Researcher: The target is a barstar family protein from Streptomyces, and the binder is a 92-residue minibinder. Every complex and every binding outcome we discuss is computed from models, not measured.

Target sequence: MEEVVHLDGGQISTKSGFYCALGEAVNGPGGYFGSNLDALADCISSGFGEGPPARIIWRNFQASQESLDRAFLDSIVGLMREFRVDLATC

Starting binder, the first parent: MSREELERNIEILSGLAERLAGKSSDEVARILRSLPPETREALEELRRMRKSKKNRRIIDALVRGRFSQKPEKIVDFIRYSAAYLRELLRRQ

Structure prediction before any mutation:
Amino acid sequence: MEEVVHLDGGQISTKSGFYCALGEAVNGPGGYFGSNLDALADCISSGFGEGPPARIIWRNFQASQESLDRAFLDSIVGLMREFRVDLATC
Amino acid sequence: MSREELERNIEILSGLAERLAGKSSDEVARILRSLPPETREALEELRRMRKSKKNRRIIDALVRGRFSQKPEKIVDFIRYSAAYLRELLRRQ
Repeated sequence: MEEVVHLDGGQISTKSGFYCALGEAVNGPGGYFGSNLDALADCISSGFGEGPPARIIWRNFQASQESLDRAFLDSIVGLMREFRVDLATC
Repeated sequence: MSREELERNIEILSGLAERLAGKSSDEVARILRSLPPETREALEELRRMRKSKKNRRIIDALVRGRFSQKPEKIVDFIRYSAAYLRELLRRQ
């Protein structure tokens, strides 16, 4: 339950890529942890799959910022804050 | 999973998602319970990739047609599965 997962922003350039990277980070190869904001909220709150990690470290975040729109990133940050998942960007 | 296997499973899963799109819950359940052998095998390959028992149960429920979720969530999950395999293919 108290796990930390890592995302590599250098490998995340689309919304789909984000969800795939997160699913793999949380649940291993082939893992699923949501495919859109509603599905992600369901997974965090007790929907499909495993419970949320305690912390997500999004490395190389600037590379993702260059590819993903601000509204999407703000939505992810807001969702994580709402459900008390610690999201760190570096 | 080989490049050929990824390409095949992407095509199969994408086709399944298209077949289920717009269908009622009853129709989705019926289709999922009568999947062609190649489609069932594609889902089994996805199942074997996963280390989490809970995550494997999602695929088990899907194959048995016992999903209680809305039809569009089932379609989204299958589309996600195809997208994930495309991501693996891109990494090769």

Take asparagine in place of Tyr80 together with lysine in place of Tyr84, both on the binder's last helix. In the parent, Tyr80 packs on target residues Cys20, Gly31, Tyr32 and Ser35 and hydrogen-bonds to the backbone of Gly31. Tyr84 packs on Cys20, Glu24 and Gly30, with hydrogen bonds to Glu24 and the backbone of Gly30. What happens to predicted binding when the binder carries both?

Modeller: It probably deteriorates, and by a lot. The model doesn't settle on a reliable pose, so there are no new contacts to read. Two aromatic side chains disappear at once, which is a likely reason, but the pair can't say which matters more. The parent stays.

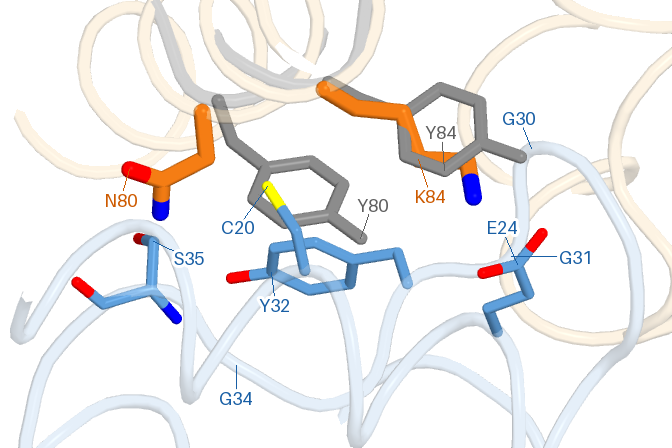
Asparagine in place of Tyr80 and lysine in place of Tyr84, laid onto the parent's pose, with old side chains gray, new ones orange and target residues including Cys20, Glu24, Gly30 and Tyr32 blue. The close-ups each come from a single predicted structure, whose polar contacts are dashed; the description keeps to bonds found in a majority of the models.

Researcher: Next, glutamine in place of Tyr80, with glutamate in place of Arg90 further along the same helix. Tyr80 has the contacts just described, while Arg90 only grazes the target's Gln11. True or false: this pair is predicted to make a weaker binder.

Modeller: True, it becomes much weaker in the predictions. Again no dependable pose emerges. Glutamine lacks tyrosine's aromatic ring, and the other substitution reverses a charge; either could contribute. The parent is unchanged.

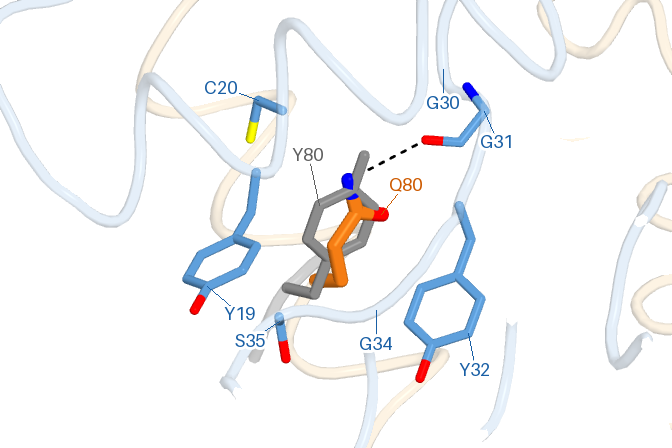
Glutamine in place of Tyr80, near the target's Cys20, Gly31, Tyr32 and Ser35.

Researcher: Now asparagine in place of Arg50, in a binder loop. Arg50 packs on the target's Gly30 and hydrogen-bonds to its backbone. Does the variant retain, exceed or fall short of the parent's predicted binding?

Modeller: It exceeds it by a wide margin. Asn50 keeps both contacts with Gly30. Nearby, the binder's Met49 now packs on Gly30 and Ser52 on Asn27, while Gln69 lets go of Phe48. A shorter, uncharged side chain may suit this glycine-containing loop better, though the contacts alone don't account for so large a gain. Asn50 is carried forward, and this variant is the new parent.

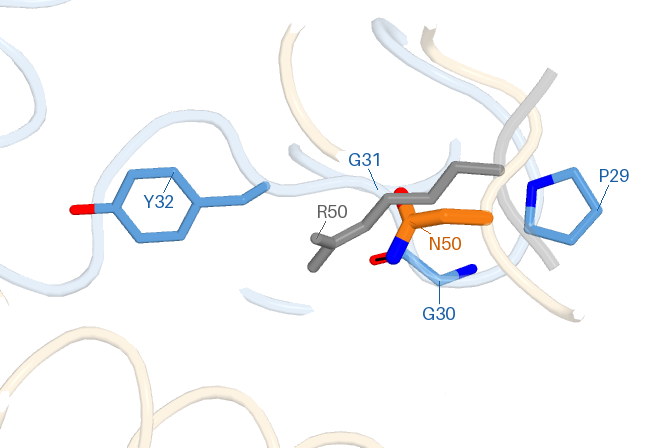
Asparagine in place of Arg50, beside the target's Pro29, Gly30, Gly31 and Tyr32.

Researcher: Then phenylalanine in place of Tyr84. That tyrosine still packs on the target's Cys20, Glu24 and Gly30 and hydrogen-bonds to Glu24 and the Gly30 backbone. Could this cost the binder some of its predicted grip?

Modeller: Yes, the grip is expected to loosen severely, and the pose is no longer reliable. Phenylalanine is tyrosine without the hydroxyl, so losing that polar group is the likely cause. The parent stands.

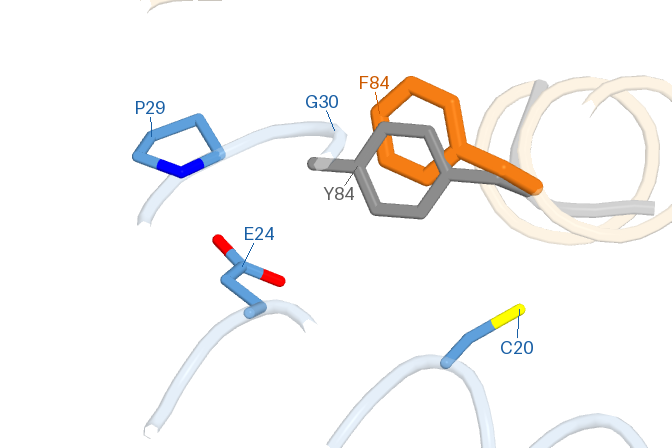
Phenylalanine in place of Tyr84, facing the target's Cys20, Glu24, Pro29 and Gly30.

Researcher: Consider histidine in place of Tyr80 and tryptophan in place of Glu87. In this parent, Tyr80 packs on the target's Tyr19, Cys20, Gly31, Tyr32 and Ser35 and hydrogen-bonds to the Gly31 backbone. Glu87, on the same helix, packs on Cys20. Does the pair do anything to predicted binding?

Modeller: Yes, it is predicted to strengthen it clearly. His80 gives up Tyr19 and Gly31 packing but keeps Cys20, Tyr32, Ser35 and the backbone hydrogen bond. Trp87 packs on Cys20, Ala21 and Glu24 and hydrogen-bonds to the backbone of Gln11. The binder's Asp76 also reaches Tyr32. The larger aromatic surface at 87 may help, but the two effects aren't separated. Both substitutions carry forward into the new parent.

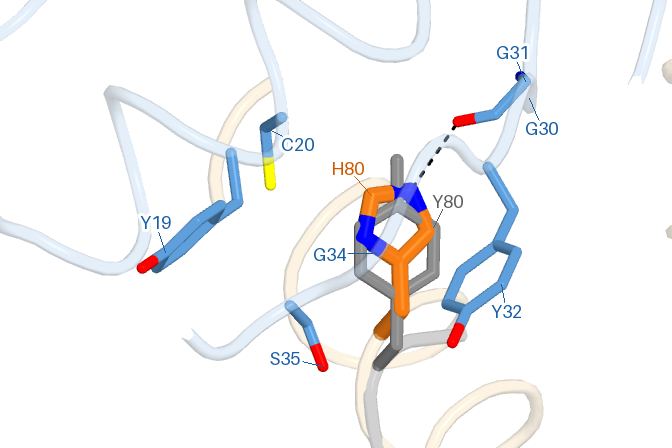
Histidine in place of Tyr80, near the target's Tyr19, Cys20, Gly31, Tyr32 and Ser35.

Researcher: What happens to predicted binding with tryptophan in place of Lys54 and leucine in place of Tyr84? Lys54, on the fourth helix, packs on the target's Phe48 and Gly49. Tyr84 packs on Cys20, Glu24, Pro29 and Gly30, with its two hydrogen bonds in place.

Modeller: It probably deteriorates sharply. Trp54 gains packing on Tyr32 and Cys43 and a hydrogen bond to the Phe48 backbone, yet Leu84 keeps only Cys20 and Gly30. The binder's Asp76 also loses Tyr32. Leucine can't replace tyrosine's polar contacts, a plausible reason, though the substitutions came together. The parent remains.

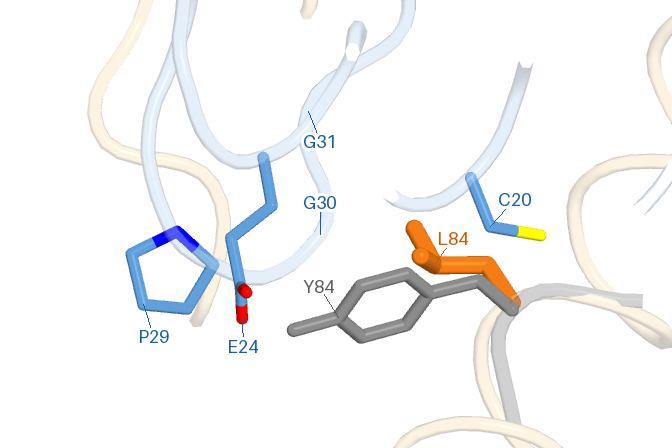
Leucine in place of Tyr84, beside the target's Cys20, Glu24, Pro29 and Gly30.

Researcher: Asparagine in place of Ser52 and phenylalanine in place of Lys73, then. Ser52, in a loop, packs on the target's Asn27. Lys73, on the last helix, makes only slight contact with Tyr32 and Phe48. True or false: the variant is a weaker binder in the predictions.

Modeller: False, it is predicted to be clearly stronger. Asn52 keeps Asn27 and adds a hydrogen bond to Glu50, while Phe73 packs properly on Tyr32 and Phe48. An aromatic side chain plausibly suits those two aromatic neighbors, but the pair shares the credit. Both carry forward, giving a new parent.

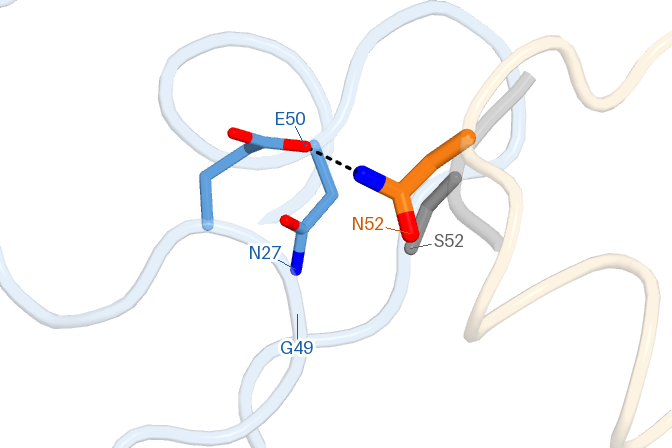
Asparagine in place of Ser52, near the target's Asn27, Gly49 and Glu50.

Researcher: Does serine in place of Asp76, with phenylalanine in place of Trp87, retain, exceed or fall short of the parent's predicted binding? Asp76 packs on the target's Tyr32 and Ser35 and hydrogen-bonds to Tyr32, Asn36 and Ser35, including the latter's backbone. Trp87 has its packing on Cys20, Ala21 and Glu24, and its hydrogen bond to the Gln11 backbone.

Modeller: It falls short. Ser76 keeps hydrogen bonds to Tyr32 and Ser35 only. Phe87 packs on Gln11, Gly17, Cys20 and Ala21, but can't form a side-chain hydrogen bond. Fewer polar contacts probably explain the loss, without showing which position dominates. The parent holds.

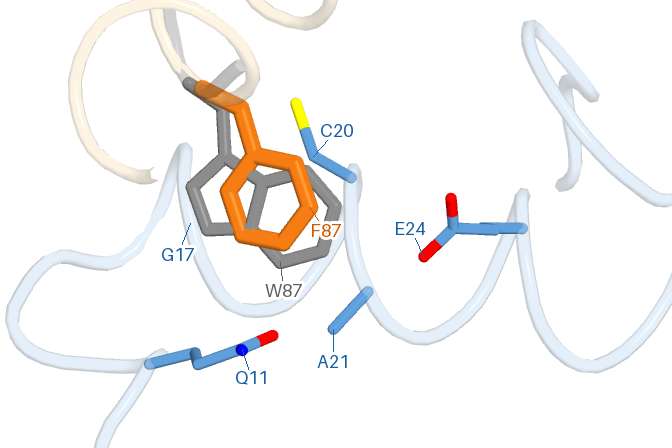
Phenylalanine in place of Trp87, near the target's Gln11, Gly17, Cys20, Ala21 and Glu24.

Researcher: Could alanine in place of Asn55 cost some predicted grip? Asn55, on the fourth helix, hydrogen-bonds to the target's Tyr32 backbone and packs on Phe48.

Modeller: Yes, the grip is expected to loosen. Ala55 has no lasting contact with the target, even though the binder's Asn52 gains a hydrogen bond to Asn27. Losing a polar side chain here is the likely cost. No change of parent.

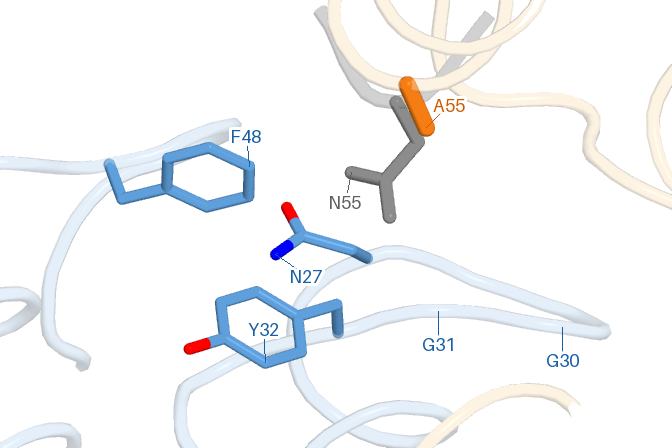
Alanine in place of Asn55, near the target's Asn27, Tyr32 and Phe48.

Researcher: And histidine in place of Phe77, which packs on the target's Tyr32 from the last helix: does it do anything to predicted binding?

Modeller: Yes, it is predicted to weaken it. His77 still packs on Tyr32, so the contact list doesn't explain the drop. Histidine's greater polarity may suit this spot less well. The parent is kept.

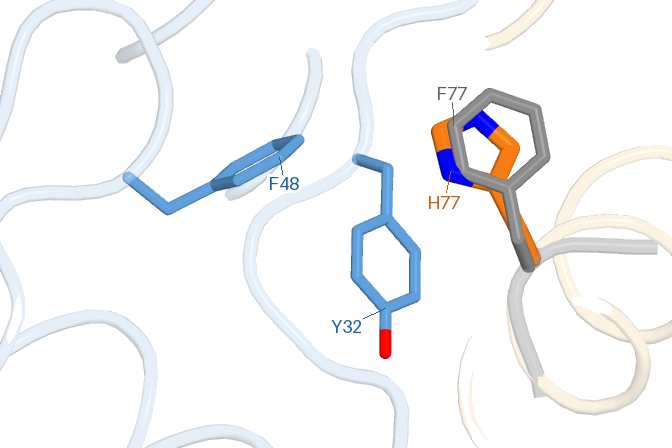
Histidine in place of Phe77, beside the target's Tyr32 and Phe48.

Researcher: What happens to predicted binding with lysine in place of both Phe77 and Arg90? Phe77 packs on the target's Tyr32, and Arg90 now hydrogen-bonds to Ser13.

Modeller: It probably deteriorates greatly. Lys77 still packs on Tyr32, but Lys90 hardly meets Ser13. Putting a charge where phenylalanine sat is a plausible problem, though the variant doesn't isolate it. The parent carries on.

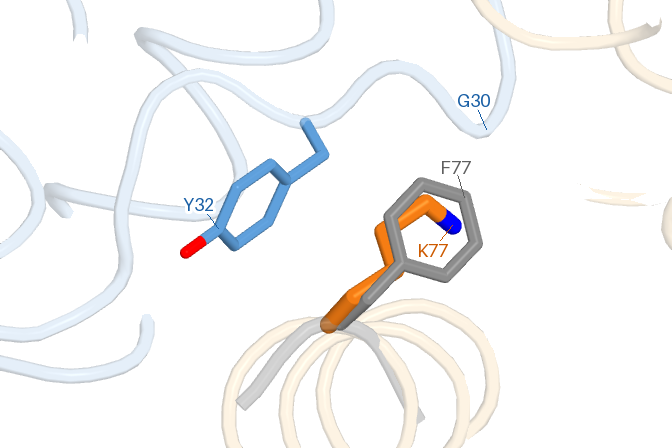
Lysine in place of Phe77, near the target's Gly30 and Tyr32.

Researcher: True or false: glutamate in place of Phe73, which packs on the target's Tyr32 and Phe48, makes a weaker binder in the predictions.

Modeller: True, it becomes weaker. Glu73 holds no stable contact with the target. A charged side chain probably can't replace the aromatic packing. Phe73 stays in the parent.

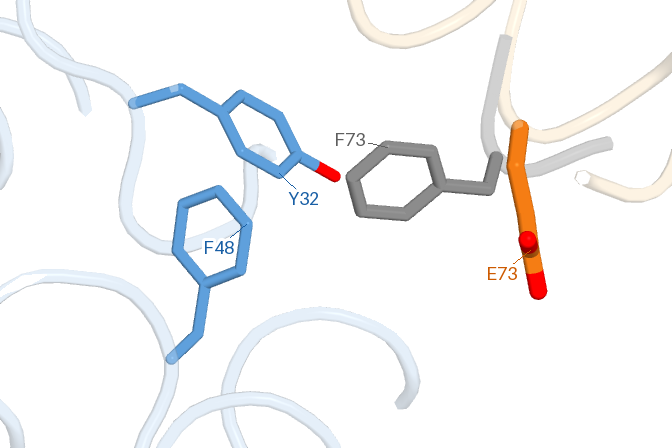
Glutamate in place of Phe73, near the target's Tyr32 and Phe48.

Researcher: Take aspartate in place of Asn52 with phenylalanine in place of Tyr84. Asn52 packs on the target's Asn27 and hydrogen-bonds to Glu50. Tyr84 packs on Cys20, Glu24, Pro29 and Gly30, and hydrogen-bonds to Glu24 and the Gly30 backbone. Is the parent's predicted binding retained, exceeded or missed?

Modeller: The variant falls short of it. Phe84 keeps all the packing but neither hydrogen bond, and Asp52 sits near Glu50, which has the same negative charge. Both changes look unfavorable, and their shares can't be split. The parent is unaltered.

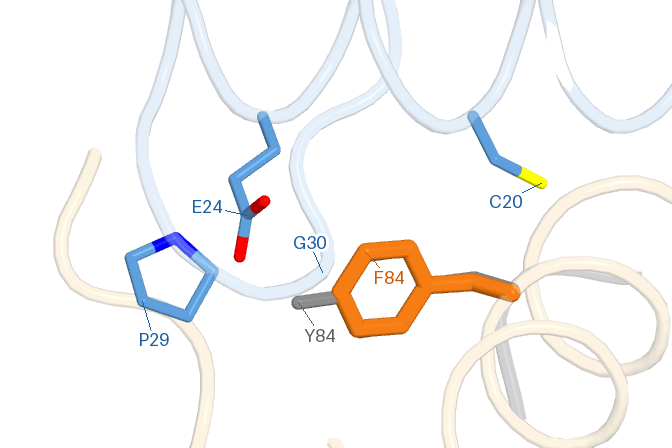
Phenylalanine in place of Tyr84, in the later parent, facing the target's Cys20, Glu24, Pro29 and Gly30.

Researcher: Could leucine in place of Met49 and glutamine in place of Arg90 cost predicted grip? Met49, at the end of the third helix, packs on the target's Pro29 and Gly30; Arg90 hydrogen-bonds to Ser13.

Modeller: No, the grip is expected to stay about as it was. Leu49 keeps Gly30 but not Pro29, and Gln90 has no steady partner. Leucine is also nonpolar, which may be enough at 49. The parent stays.

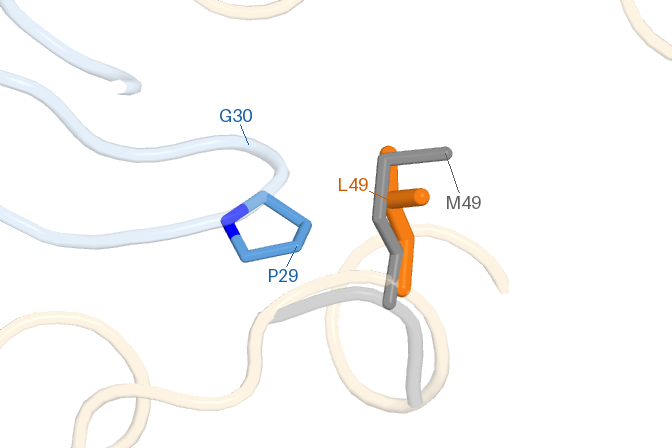
Leucine in place of Met49, beside the target's Pro29 and Gly30.

Researcher: Does asparagine in place of His80 do anything to predicted binding? His80 packs on the target's Cys20, Tyr32 and Ser35 and hydrogen-bonds to the Gly31 backbone.

Modeller: Not really; it is predicted to be about neutral. Asn80 keeps Tyr32 and Ser35 but loses Cys20 and the hydrogen bond. The contacts alone would suggest a cost, so they don't explain this result. His80 remains.

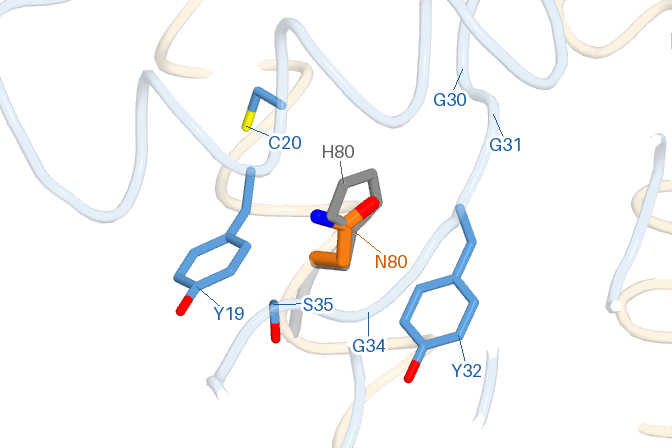
Asparagine in place of His80, near the target's Cys20, Gly31, Tyr32 and Ser35.

Researcher: What happens to predicted binding with threonine in place of Asn55 and tryptophan in place of Ile58? Asn55 hydrogen-bonds to the target's Tyr32 backbone and packs on Phe48; Ile58, on the same helix, also packs on Phe48.

Modeller: It probably stays level. Thr55 makes only faint contact with Asn27, Phe48 and Gly49, while Trp58 still packs on Phe48. Threonine is at least polar, and the larger tryptophan may compensate, but the pair leaves that open. The parent is retained.

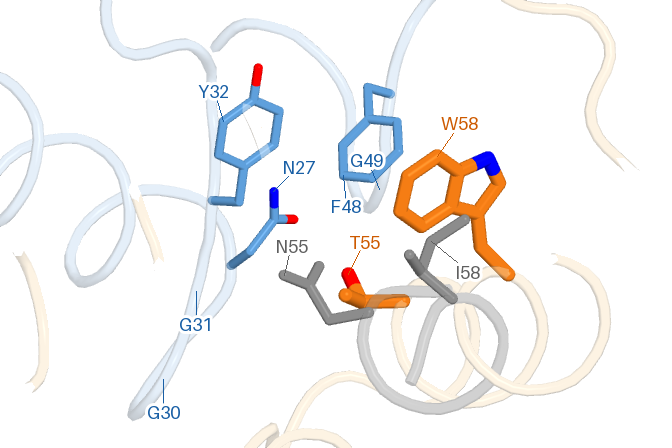
Threonine in place of Asn55 and tryptophan in place of Ile58, near the target's Asn27, Tyr32, Phe48 and Gly49.

Researcher: True or false: methionine in place of Ala83, which lightly touches the target's Ser16 and Cys20 from the last helix, makes a weaker binder in the predictions.

Modeller: False; predicted binding barely shifts. Met83 packs on Ser16, Cys20 and Ser35, but the binder's His80 loses Cys20, so the larger side chain may partly trade one contact for another. Ala83 is kept.

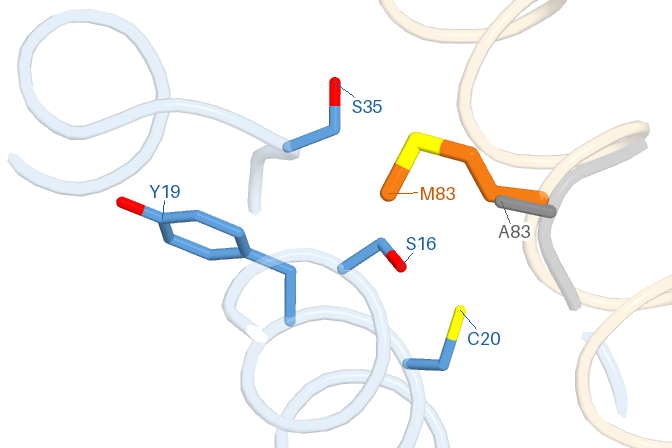
Methionine in place of Ala83, near the target's Ser16, Tyr19, Cys20 and Ser35.

Researcher: How does leucine in place of Phe77, with glutamate in place of Trp87, compare with the parent's predicted binding: level, above or below? Phe77 packs on the target's Tyr32. Trp87 packs on Cys20, Ala21 and Glu24 and hydrogen-bonds to the Gln11 backbone.

Modeller: Far below. Leu77 still packs on Tyr32, but Glu87 keeps only Cys20. Losing the broad aromatic surface at 87 is a likely contributor, with leucine's share unknown. The parent stands.

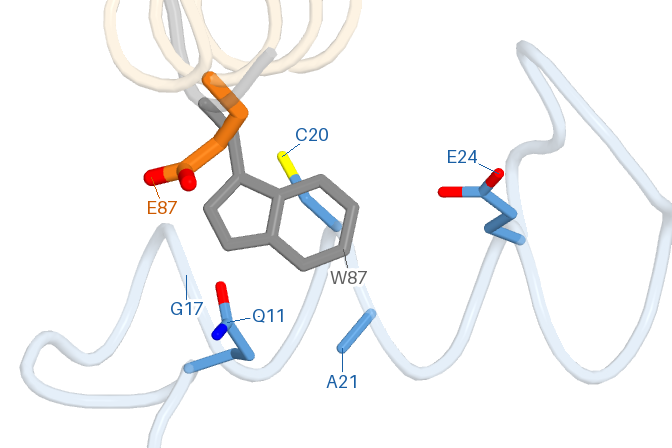
Glutamate in place of Trp87, near the target's Gln11, Cys20, Ala21 and Glu24.

Researcher: Could phenylalanine in place of Asn55 cost predicted grip? Asn55 has its hydrogen bond to the target's Tyr32 backbone and its packing on Phe48.

Modeller: Yes, the grip is expected to loosen. Phe55 packs on Gly31 instead, and both old contacts go. So do Met49's contact with Gly30 and Asn52's with Asn27. A nonpolar side chain probably can't do asparagine's polar job. The parent is unchanged.

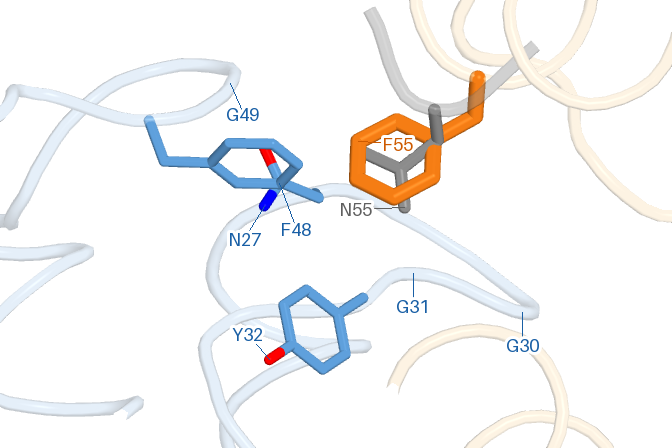
Phenylalanine in place of Asn55, near the target's Asn27, Gly31, Tyr32 and Phe48.

Researcher: Which design is best overall?

Modeller: The parent carrying Asn50, Asn52, Phe73, His80 and Trp87, predicted to bind far more strongly than the starting design.

Best design: MSREELERNIEILSGLAERLAGKSSDEVARILRSLPPETREALEELRRMNKNKKNRRIIDALVRGRFSQKPEFIVDFIRHSAAYLRWLLRRQ

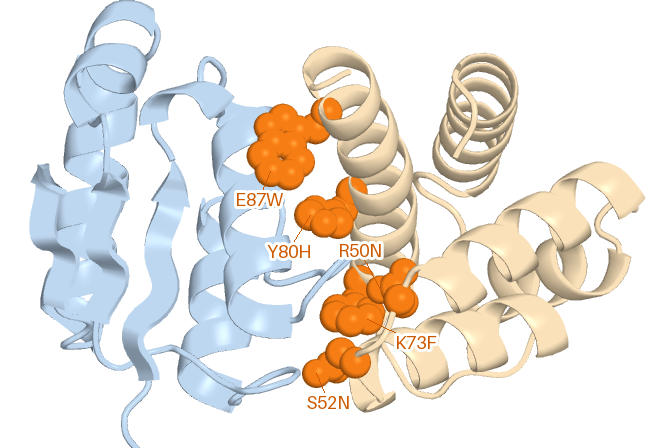
The whole complex, with the target pale blue, the binder pale orange and the side chains that differ from the start shown as orange spheres.

Researcher: So what does this target want from a binder?

Modeller: The predictions favor a last helix that lays aromatic side chains along the target's Cys20, Glu24, Gly30 and Tyr32. Position 84 has the clearest demand: tyrosine, with its hydroxyl, since phenylalanine alone is predicted to be very costly. Position 77 favors phenylalanine; histidine alone weakens predicted binding, and lysine and leucine appear only in losing pairs. Position 73 favors an aromatic over glutamate, facing Tyr32 and Phe48. Tryptophan looks best at 87, though every test there was paired, and so was the one test of Asp76, which reaches Tyr32, Ser35 and Asn36.

Along the loop and fourth helix, the predictions favor small polar side chains. Asparagine at 50 beats arginine beside Gly30, and asparagine at 55 beats alanine or phenylalanine, with threonine tolerated alongside Trp58. Asparagine at 52 looks useful near Glu50, where an added negative charge is best avoided, though that too rests on pairs.

Some places are forgiving: 80 takes histidine or asparagine in the later parent, 83 takes methionine, and leucine at 49 with glutamine at 90 changes little. Above all, avoid trading the aromatic contacts for charge, or dropping Tyr84's hydroxyl.